# Reading a VH/VL interface on V-type ATP synthase subunit F

The target is subunit F of a bacterial V-type ATP synthase, and the binder is an antibody Fv made of a heavy chain (HC) and a light chain (LC).

Target sequence: MMEIALIGDRHTIYGFRLAGIKKTFLIEDSRQEDIRGILKDLFEDSTALILITEKIAAKIRVLLEEANRFRKGIMPIILQIPDSGGPLISAVDPMRELIKRTVGFEIA

Starting binder, VH then VL: VH: EVQLVESGGGLVQPGGSLRLSCAASGFTFDDYDIHWVRQAPGKGLEWVASILASIGGISYADSVKGRFTISADTSKNTAYLQMNSLRAEDTAVYYCARPDYSGSGSLSEYDFAYWGQGTLVTVSS VL: DIQMTQSPSSLSASVGDRVTITCRASQSIYLALAWYQQKPGKAPKLLIYSASYLQSGVPSRFSGSRSGTDFTLTISSLQPEDFATYYCQQTLIPPLTFGQGTKVEIK

The predicted pose of the binder on its target:
């Protein structure tokens, strides 16, 4: 099964959990060494797709580049997503459709 | 001050039902998951169910699926656990718990910083 | 499901001793590990979150660390009030699972 990870703020994590994403990381005020370790582990394991909100991706871009050294082939794919601004419940179906279009199949 | 207060526990026969309440105060109820965690006498902790009150996001442990229903009434700042088809192995102290997202370095929504006092459910003939 | 195996089940130590409790996850949980203290008749109290971050109000003698899937809670100098049962919990994905507990008894 293809695994998807999400790195984001609390509201984004809630929205994507309703859409079926279970592996989530709240990384806003974490130490750089903790973030580096998580990214290394994500790049080394079976993670196929990492979703990252745009603000967090900008903050950790150097760490993402460092972690990319552990890439095996084309995975994990990194996709930046906009920060959520709307009610969480109204975003569930659009989030499921975004993920489906991105990975080519429906997550459960 | 954040407070969680459980109520509704008691003695019930196997096959019976109880409804537990978790009354919350001191925080914005809709912003937080509420979890039920139980502890059988002399045993460890077992996660039971979760709800995010504002959107009805719900999950259950396999041991209670189909028998327990978690819900919330945001107008009363209260989460509920409806327990049906109770069995002897459901005997436990039931706690409600809430995470805290304000700590530096938090990575998840499942770090239970606040707990109620617990309410005892005894399932016995 | 992610299983959390905690050791030892119990230990006895003297005031001032360094105490170490270990928790092993059955698969990678990254840093998603919490430690709780529970005294008889009381609810659990969060000590450590994200493997090594100290919860507000918890004495600095408590610390947590990670090596792969092995996690450690350390009490650097045991105090009389540290008599309790300690639990680890994986905080990565439901079903949320706890270790079976370690009872710390003061000699």
């Amino acid at each position: 099964m293809m695994e998807i990870a999400l790195i984001g703020d609390r509201h984004t994590i809630y929205g994507f959990r309703l859409a079926g994403i279970k592996k989530t990381f709240l990384i806003e005020d974490s130490r750089q060494e903790d973030i580096r370790g998580i990214l290394k582990d994500l790049f080394e394991d079976s993670t196929a797709l990492i979703l990252i909100t745009e603000k967090i991706a900008a903050k950790i871009r150097v760490l993402l580049e460092e972690a990319n050294r552990f890439r095996k082939g084309i995975m994990p794919i990194i996709l930046q997503i906009p920060d959520s601004g709307g009610p969480l419940i109204s975003a569930v179906d659009p989030m499921r459709e975004l993920i489906k279009r991105t990975v080519g199949f429906e997550i459960a | 001050e954040v407070q969680l207060v459980e109520s509704g526990g008691g003695l019930v026969q196997p096959g019976g039902s109880l409804r537990l309440s978790c009354a919350a105060s001191g925080f914005t109820f809709d912003d937080y998951d509420i979890h039920w965690v139980r502890q059988a006498p002399g045993k460890g902790l077992e996660w039971v169910a979760s709800i995010l009150a504002s959107i009805g996001g719900i999950s259950y442990a396999d041991s209670v699926k189909g028998r327990f229903t978690i819900s919330a009434d945001t107008s009363k700042n209260t989460a509920y656990l409806q327990m049906n088809s109770l069995r002897a192995e459901d005997t436990a102290v039931y706690y409600c718990a809430r995470p805290d997202y304000s700590g530096s370095g938090s990575l998840s929504e499942y770090d239970f910083a606040y707990w109620g006092q617990g309410t005892l459910v005894t399932v016995s003939s | 499901d992610i299983q959390m195996t905690q050791s030892p089940s119990s230990l006895s130590a003297s005031v001032g001793d360094r105490v170490t409790i270990t928790c092993r996850a059955s698969q990678s949980i990254y840093l998603a590990l919490a430690w709780y203290q529970q005294k008889p008749g009381k609810a659990p109290k969060l000590l450590i979150y994200s493997a090594s971050y100290l919860q507000s109000g918890v004495p600095s003698r408590f610390s947590g660390s990670r090596s792969g899937t092995d996690f450690t809670l350390t009490i650097s100098s045991l105090q009389p009030e540290d008599f309790a049962t300690y639990y680890c919990q994986q905080t990565l994905i439901p079903p949320l699972t706890f270790g079976q507990g370690t009872k710390v008894e003061i000699k």

Every pose and ranking here comes out of structure prediction; none of it has been measured at the bench. Numbering runs sequentially along each chain, so it won't match standard antibody schemes.

The site on the target mixes charge with grease. One helix offers R10, I13, Y14, R17 and L18, with L88 close to L18. A second offers D34, I38, D41 and L42. Between them lie the strand residues T24, F25 and L26 and the loop residues K22, K23, D29, S30 and R31. In the starting model, HC mostly covers the first helix and reaches L26 and D29 through CDR-H3, while LC covers the lysines, F25 and the second helix. Each variant below is built on the running best and compared with it.

## HC Y to I at position 110

HC Y110 sits in CDR-H3, where it hydrogen-bonds to target R17 and stacks its bulk against the same residue. This swap replaces it with isoleucine. The variant ranks far worse, and the starting design remains the running best. The model no longer settles on a reliable pose, so no new contacts can be read. A likely reason is that isoleucine has no polar group to replace tyrosine's hydrogen bond to R17.

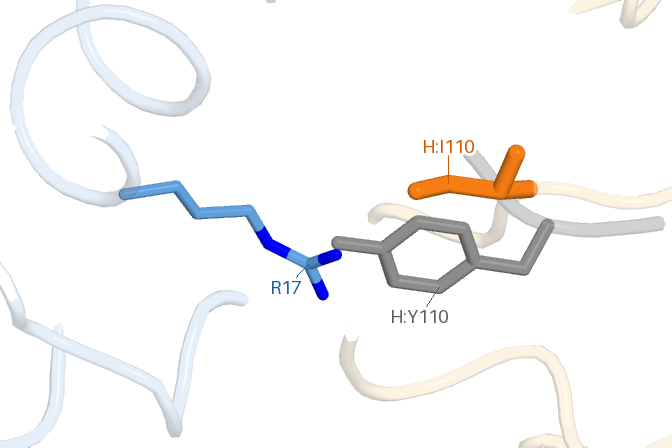
HC Y110I beside target R17, with the old side chain in gray, the new one in orange and the target's residue in blue. Here and below, any dashes link polar atoms that lie close in one sampled model; the text follows the consensus of the predictions, so the two can differ.

## HC I to V at position 55, S to V at 104 and S to A at 106

In CDR-H2, HC I55 lies against target L18 and L88. In CDR-H3, the side chain of HC S104 hydrogen-bonds to the backbone of target D29, and HC S106 only grazes L26 and S30. With all three swaps in place, predicted affinity falls sharply, and the running best is unchanged. Again the pose is too uncertain to interpret. Valine at 104 cannot make the serine side chain's hydrogen bond, which may contribute, but the three effects can't be separated.

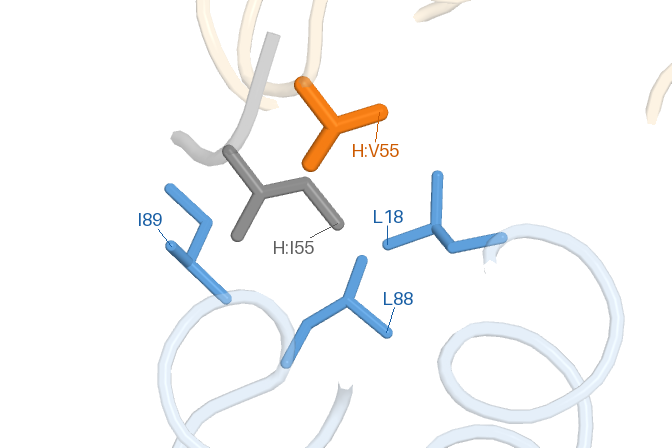
HC I55V beside target L18, L88 and I89.

## HC Y to G at position 101, Y to F at 110, and LC L to I at 31

HC Y101, in CDR-H3, packs against target R10 and hydrogen-bonds to Y14. HC Y110 holds R17 as before, and LC L31, in CDR-L1, nestles against D34 and I38. The combined swaps are predicted to impair binding badly, so none is kept. No trustworthy contacts replace the old ones. Glycine has no side chain to cover R10, a plausible part of the loss, though this variant doesn't isolate it.

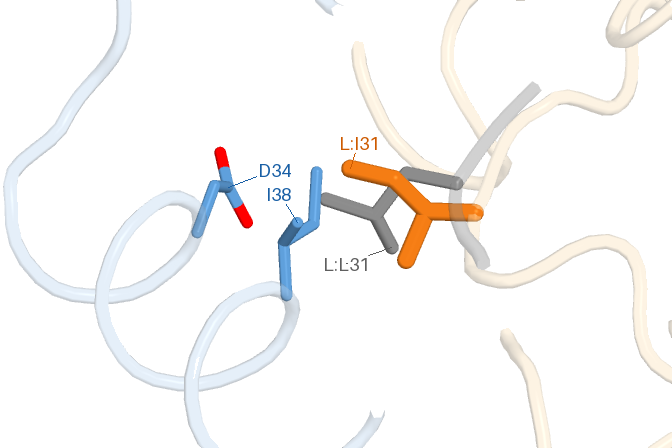
LC L31I beside target D34 and I38.

## HC Y to P at position 101

The same CDR-H3 position now takes proline alone, in place of the tyrosine that touches target R10 and Y14. This variant ranks better and becomes the running best, so P101 is carried forward. Proline still packs on R10, but the hydrogen bond to Y14 is gone. The listed contacts therefore don't explain the gain; they suggest only that the bond to Y14 is dispensable here.

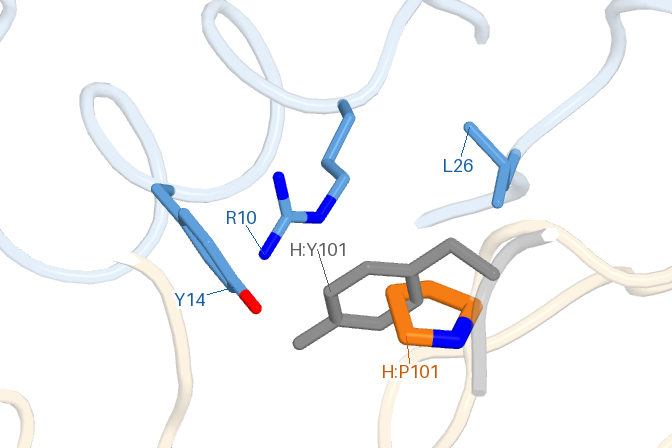
HC Y101P beside target R10, Y14 and L26.

## HC D to V at position 33, L to H at 107, and LC Y to I at 30

In the running best, HC D33 in CDR-H1 forms a salt bridge with target R17. HC L107 in CDR-H3 pairs backbone to backbone with L26 and packs on I38. LC Y30 in CDR-L1 hydrogen-bonds to K23 and D45 while covering K23, F25, D41 and L42. Once all three are swapped, the modelled interaction gets much weaker, and the running best stands. No dependable pose emerges. Valine is uncharged and cannot pair with R17, one likely cost among three changes.

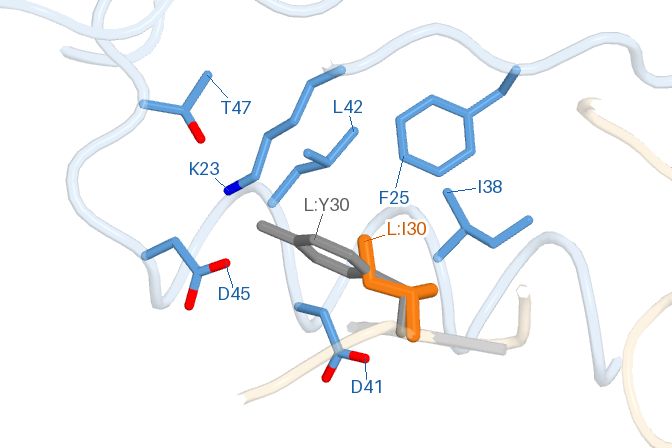
LC Y30I beside target K23, F25, I38, D41, L42, D45 and T47.

## LC I to E at position 93

LC I93, in CDR-L3, rests against target K22. Glutamate there would put a negative charge near a positive one, which looks reasonable on paper. The variant nonetheless ranks far worse, and I93 stays. The prediction yields no steady placement, so the contacts can't say why the apparent charge match fails to help in this background.

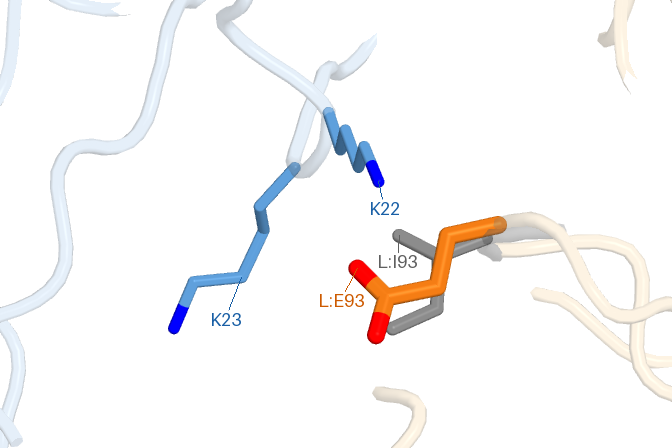
LC I93E, laid onto the earlier design's pose, beside target K22 and K23.

## HC G to A at position 105 and S to N at 106

These neighbors at the tip of CDR-H3 make only glancing contact: HC G105 with target D29 and S30, HC S106 with L26 and S30. The paired swap ranks worse, though not drastically, and is dropped. A105 grazes the same two residues, and N106 adds only a light touch on I27. Nothing in these contacts accounts for the drop.

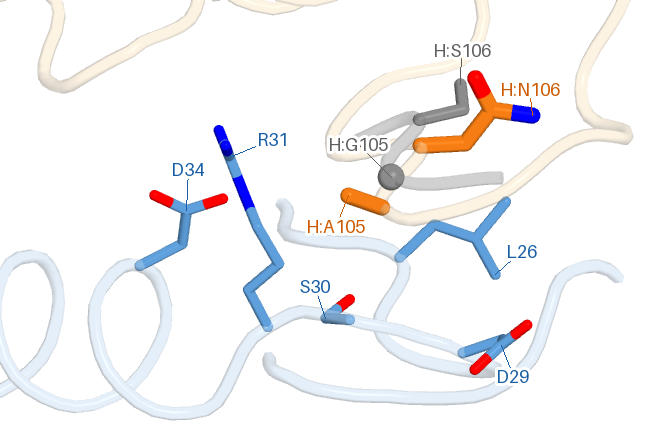
HC S106N and G105A beside target L26, D29, S30, R31 and D34.

## HC L to K at position 52 and Y to I at 110

HC L52, in CDR-H2, packs on target Y14, while HC Y110 bonds to and packs on R17. Predicted affinity drops steeply when both are swapped, and neither change is kept. The pose is lost once more. Y110I did as badly alone in the starting design, so the lysine's share is unknown, although its charge is probably a poor substitute for leucine's greasy contact with Y14.

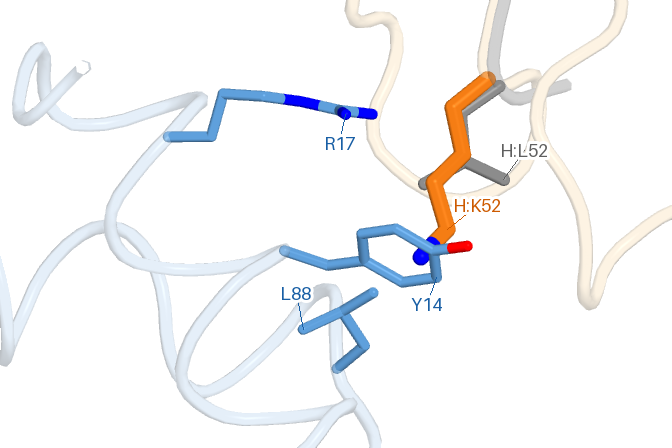
HC L52K, laid onto the earlier design's pose, beside target Y14, R17 and L88.

## HC D to E at position 33 and G to L at 57

HC D33 forms its salt bridge with target R17 from CDR-H1, and HC G57, in CDR-H2, just brushes L18. Making both swaps is predicted to improve binding, and E33 and L57 join the running best. Glutamate keeps the salt bridge and also packs on Y14, while L57 now covers R17 and L18. Leucine's added nonpolar surface probably suits L18, but the two swaps share the credit.

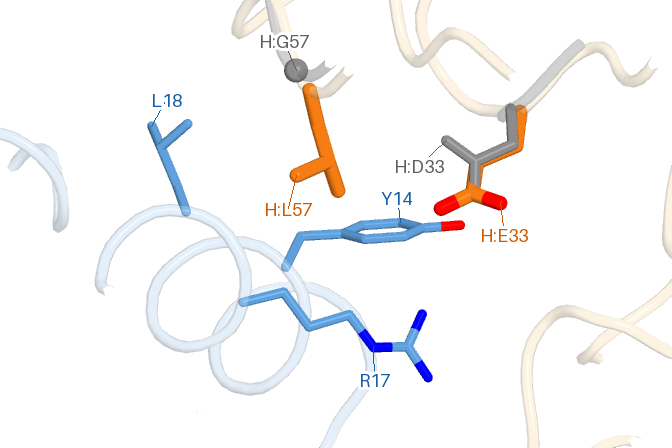
HC D33E and G57L beside target Y14, R17 and L18.

## HC L to N at position 57 and LC L to Q at 92

The new HC L57 covers target R17 and L18, and LC L92, in CDR-L3, packs on F25. The variant with both swaps ranks far lower, leaving the running best as it was. This time the contacts are readable: N57 keeps only L18, Q92 trades F25 for a hydrogen bond to the backbone of T24, and HC E33 loses its salt bridge with R17. Swapping two greasy side chains for polar ones likely costs more than the one new bond returns.

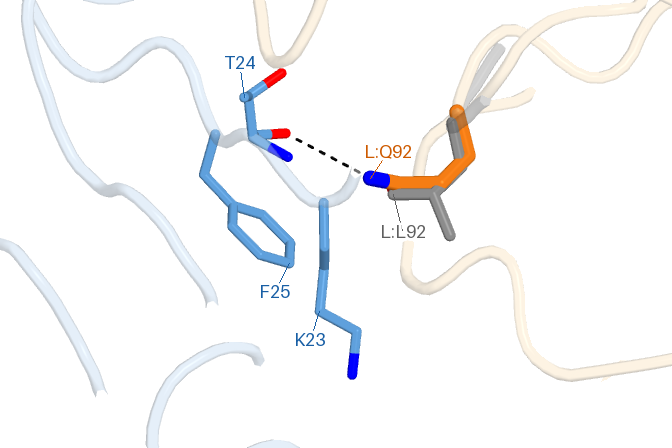
LC L92Q beside target K23, T24 and F25.

## LC Y to G at position 30

LC Y30 hydrogen-bonds to target K23 and D45 and packs on K23, F25, I38, D41 and L42. Glycine takes its place as the only swap. The modelled interaction becomes far weaker, and Y30 is retained. The whole pose shifts: G30 merely skims L18, and LC L31 comes away from I38. Removing so large a side chain probably takes away much of what holds LC in place.

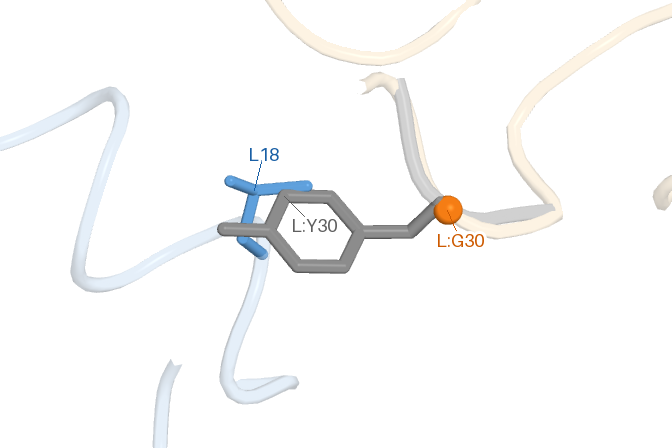
LC Y30G beside target L18, with the old binder laid onto the new pose.

## HC G to Y at position 105, LC A to L at 32 and I to E at 93

HC G105 now shares a backbone-to-backbone hydrogen bond with target D29. LC A32, in CDR-L1, has no steady contact, and LC I93 packs on K22. With the three swaps together, the variant ranks higher, and all three are carried forward. Y105 keeps its backbone bond to D29 and spreads over D29, S30 and R31; L32 reaches F25; E93 still packs on K22. Elsewhere, HC L107 gains D34, HC E109 a hydrogen bond to T24, and LC P94 a backbone hydrogen bond to K22. The larger side chains at 105 and 32 plausibly help by covering more of the target, but no single swap can be credited.

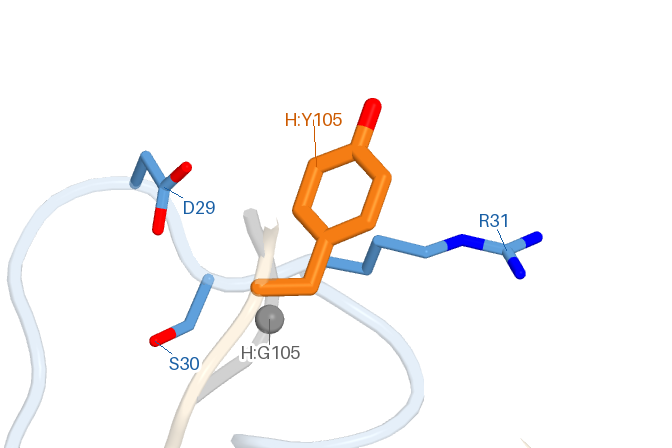
HC G105Y beside target D29, S30 and R31.

## HC D to F at position 31 and I to Y at 55

HC D31, in CDR-H1, makes a backbone hydrogen bond to target R10. HC I55 packs on Y14, L18 and L88. Predicted affinity falls with both swaps, and the running best holds. Yet contacts multiply: F31 keeps the backbone bond and adds H11 and P87, while Y55 also reaches G15, P87 and I89 and hydrogen-bonds to the backbone of L88. HC E109 loses its bond to T24, but that hardly settles the matter, and the lower ranking remains unexplained.

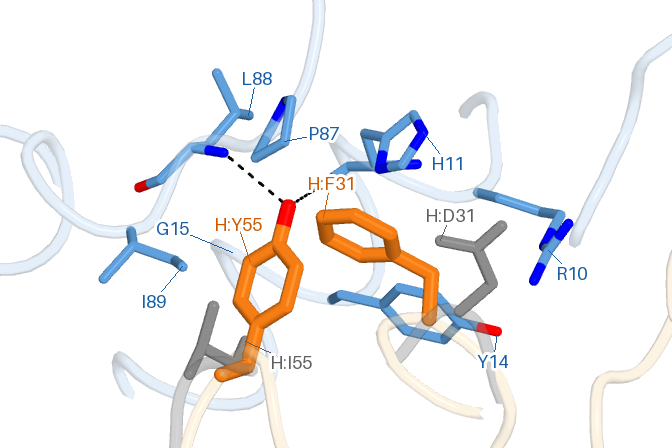
HC I55Y and D31F beside target R10, H11, Y14, G15, P87, L88 and I89.

## HC S to N at position 108 and LC Y to F at 30

HC S108, in CDR-H3, scarcely meets target L26, while LC Y30 combines its hydrogen bonds to K23 and D45 with broad packing. This pair ranks about level with the running best and is not adopted. F30 gives up the hydrogen bonds but keeps the packing, including on I38. N108 gains hydrogen bonds to R17 and T24. HC E109 now pairs with R10, while HC E33 loses R17, P101 loses R10 and Y105 loses its backbone bond to D29. The aromatic ring at LC 30 may matter more than its hydroxyl, unless N108 is masking a cost.

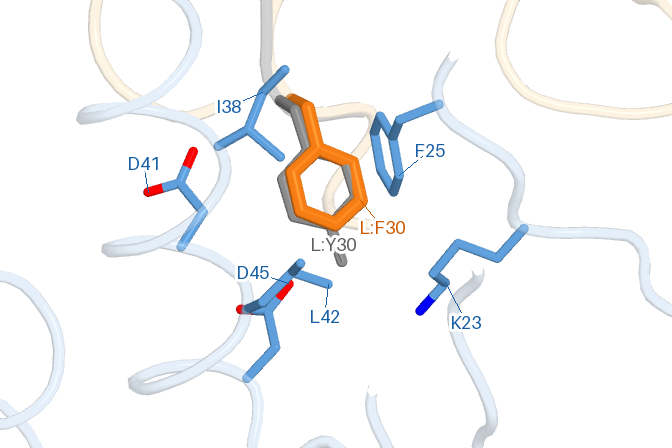
LC Y30F beside target K23, F25, I38, D41, L42 and D45.

## HC G to L at position 103 and E to V at 109

Both positions are in CDR-H3. HC G103 lightly touches target D29; HC E109 packs on Y14, forms a salt bridge with R17 and hydrogen-bonds to T24. The variant with both swaps is predicted to improve binding, and L103 and V109 enter the running best. L103 touches D29 no more than glycine did. V109 gives up the polar contacts and packs on R10, I13 and Y14, while HC L57 gains Y14, HC S106 a backbone hydrogen bond to S30, and LC Y30 contact with I38. A nonpolar side chain probably suits I13, though L103 may also contribute.

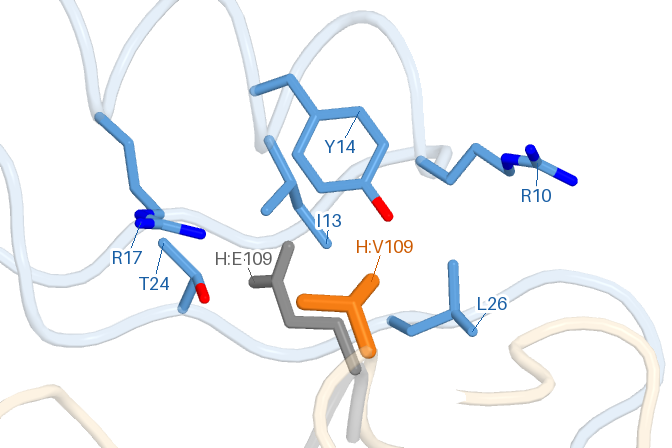
HC E109V beside target R10, I13, Y14, R17, T24 and L26.

## The final design

The overall best is this last running best, which is predicted to rank far above the start, with a confident modelled interface. It carries HC D33E, G57L, Y101P, G103L, G105Y and E109V, with LC A32L and I93E.

Final binder, VH then VL: VH: EVQLVESGGGLVQPGGSLRLSCAASGFTFDDYEIHWVRQAPGKGLEWVASILASIGLISYADSVKGRFTISADTSKNTAYLQMNSLRAEDTAVYYCARPDPSLSYSLSVYDFAYWGQGTLVTVSS VL: DIQMTQSPSSLSASVGDRVTITCRASQSIYLLLAWYQQKPGKAPKLLIYSASYLQSGVPSRFSGSRSGTDFTLTISSLQPEDFATYYCQQTLEPPLTFGQGTKVEIK

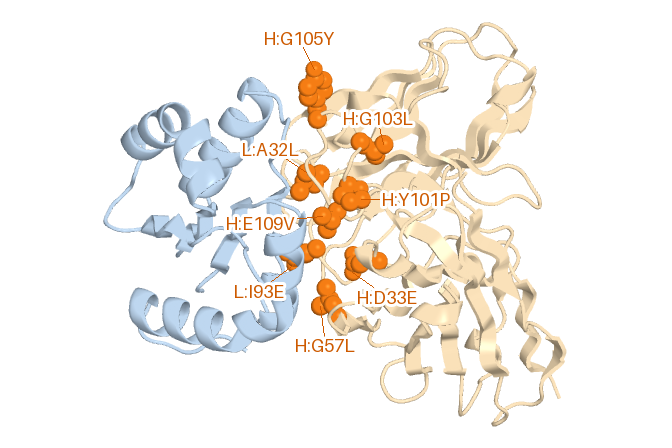
The whole final complex, with the target in pale blue, the binder in pale orange and the side chains that differ from the start as orange spheres.

## What this target wants from a binder

Around target R17, the predictions favor an aromatic, hydrogen-bonding tyrosine at HC 110 and an acid at HC 33. The tyrosine has the firmer support, since isoleucine fails there even alone. The acid's salt bridge is not strictly essential: one variant loses it and still ranks level. Nor is a second acid needed at HC 109, where valine appears in the best design.

Along Y14, L18 and L88, they favor nonpolar side chains at HC 52, 55 and 57. Lysine at 52 and asparagine at 57 appear only in losing combinations, and so do both a smaller and a larger residue at 55. Proline suits HC 101, facing R10. Near D29 to R31, tyrosine at HC 105 looks better than a small residue, though it was never tested alone. Leucine at HC 107 bridges L26 and the second helix, and its one replacement, histidine, comes in a failed trio.

On the LC side, position 30 wants a large aromatic ring over K23, F25 and L42; glycine alone is ruinous in the model. Leucines at 31, 32 and 92 supply greasy contact with I38 or F25. Glutamate at 93 depends on context: it fails alone in an earlier background, yet sits in the best design.

What to avoid is stripping out the large anchoring side chains or putting polar groups where the target offers grease. Nor should contacts simply be counted, since the pair at HC 31 and 55 adds several and still ranks worse.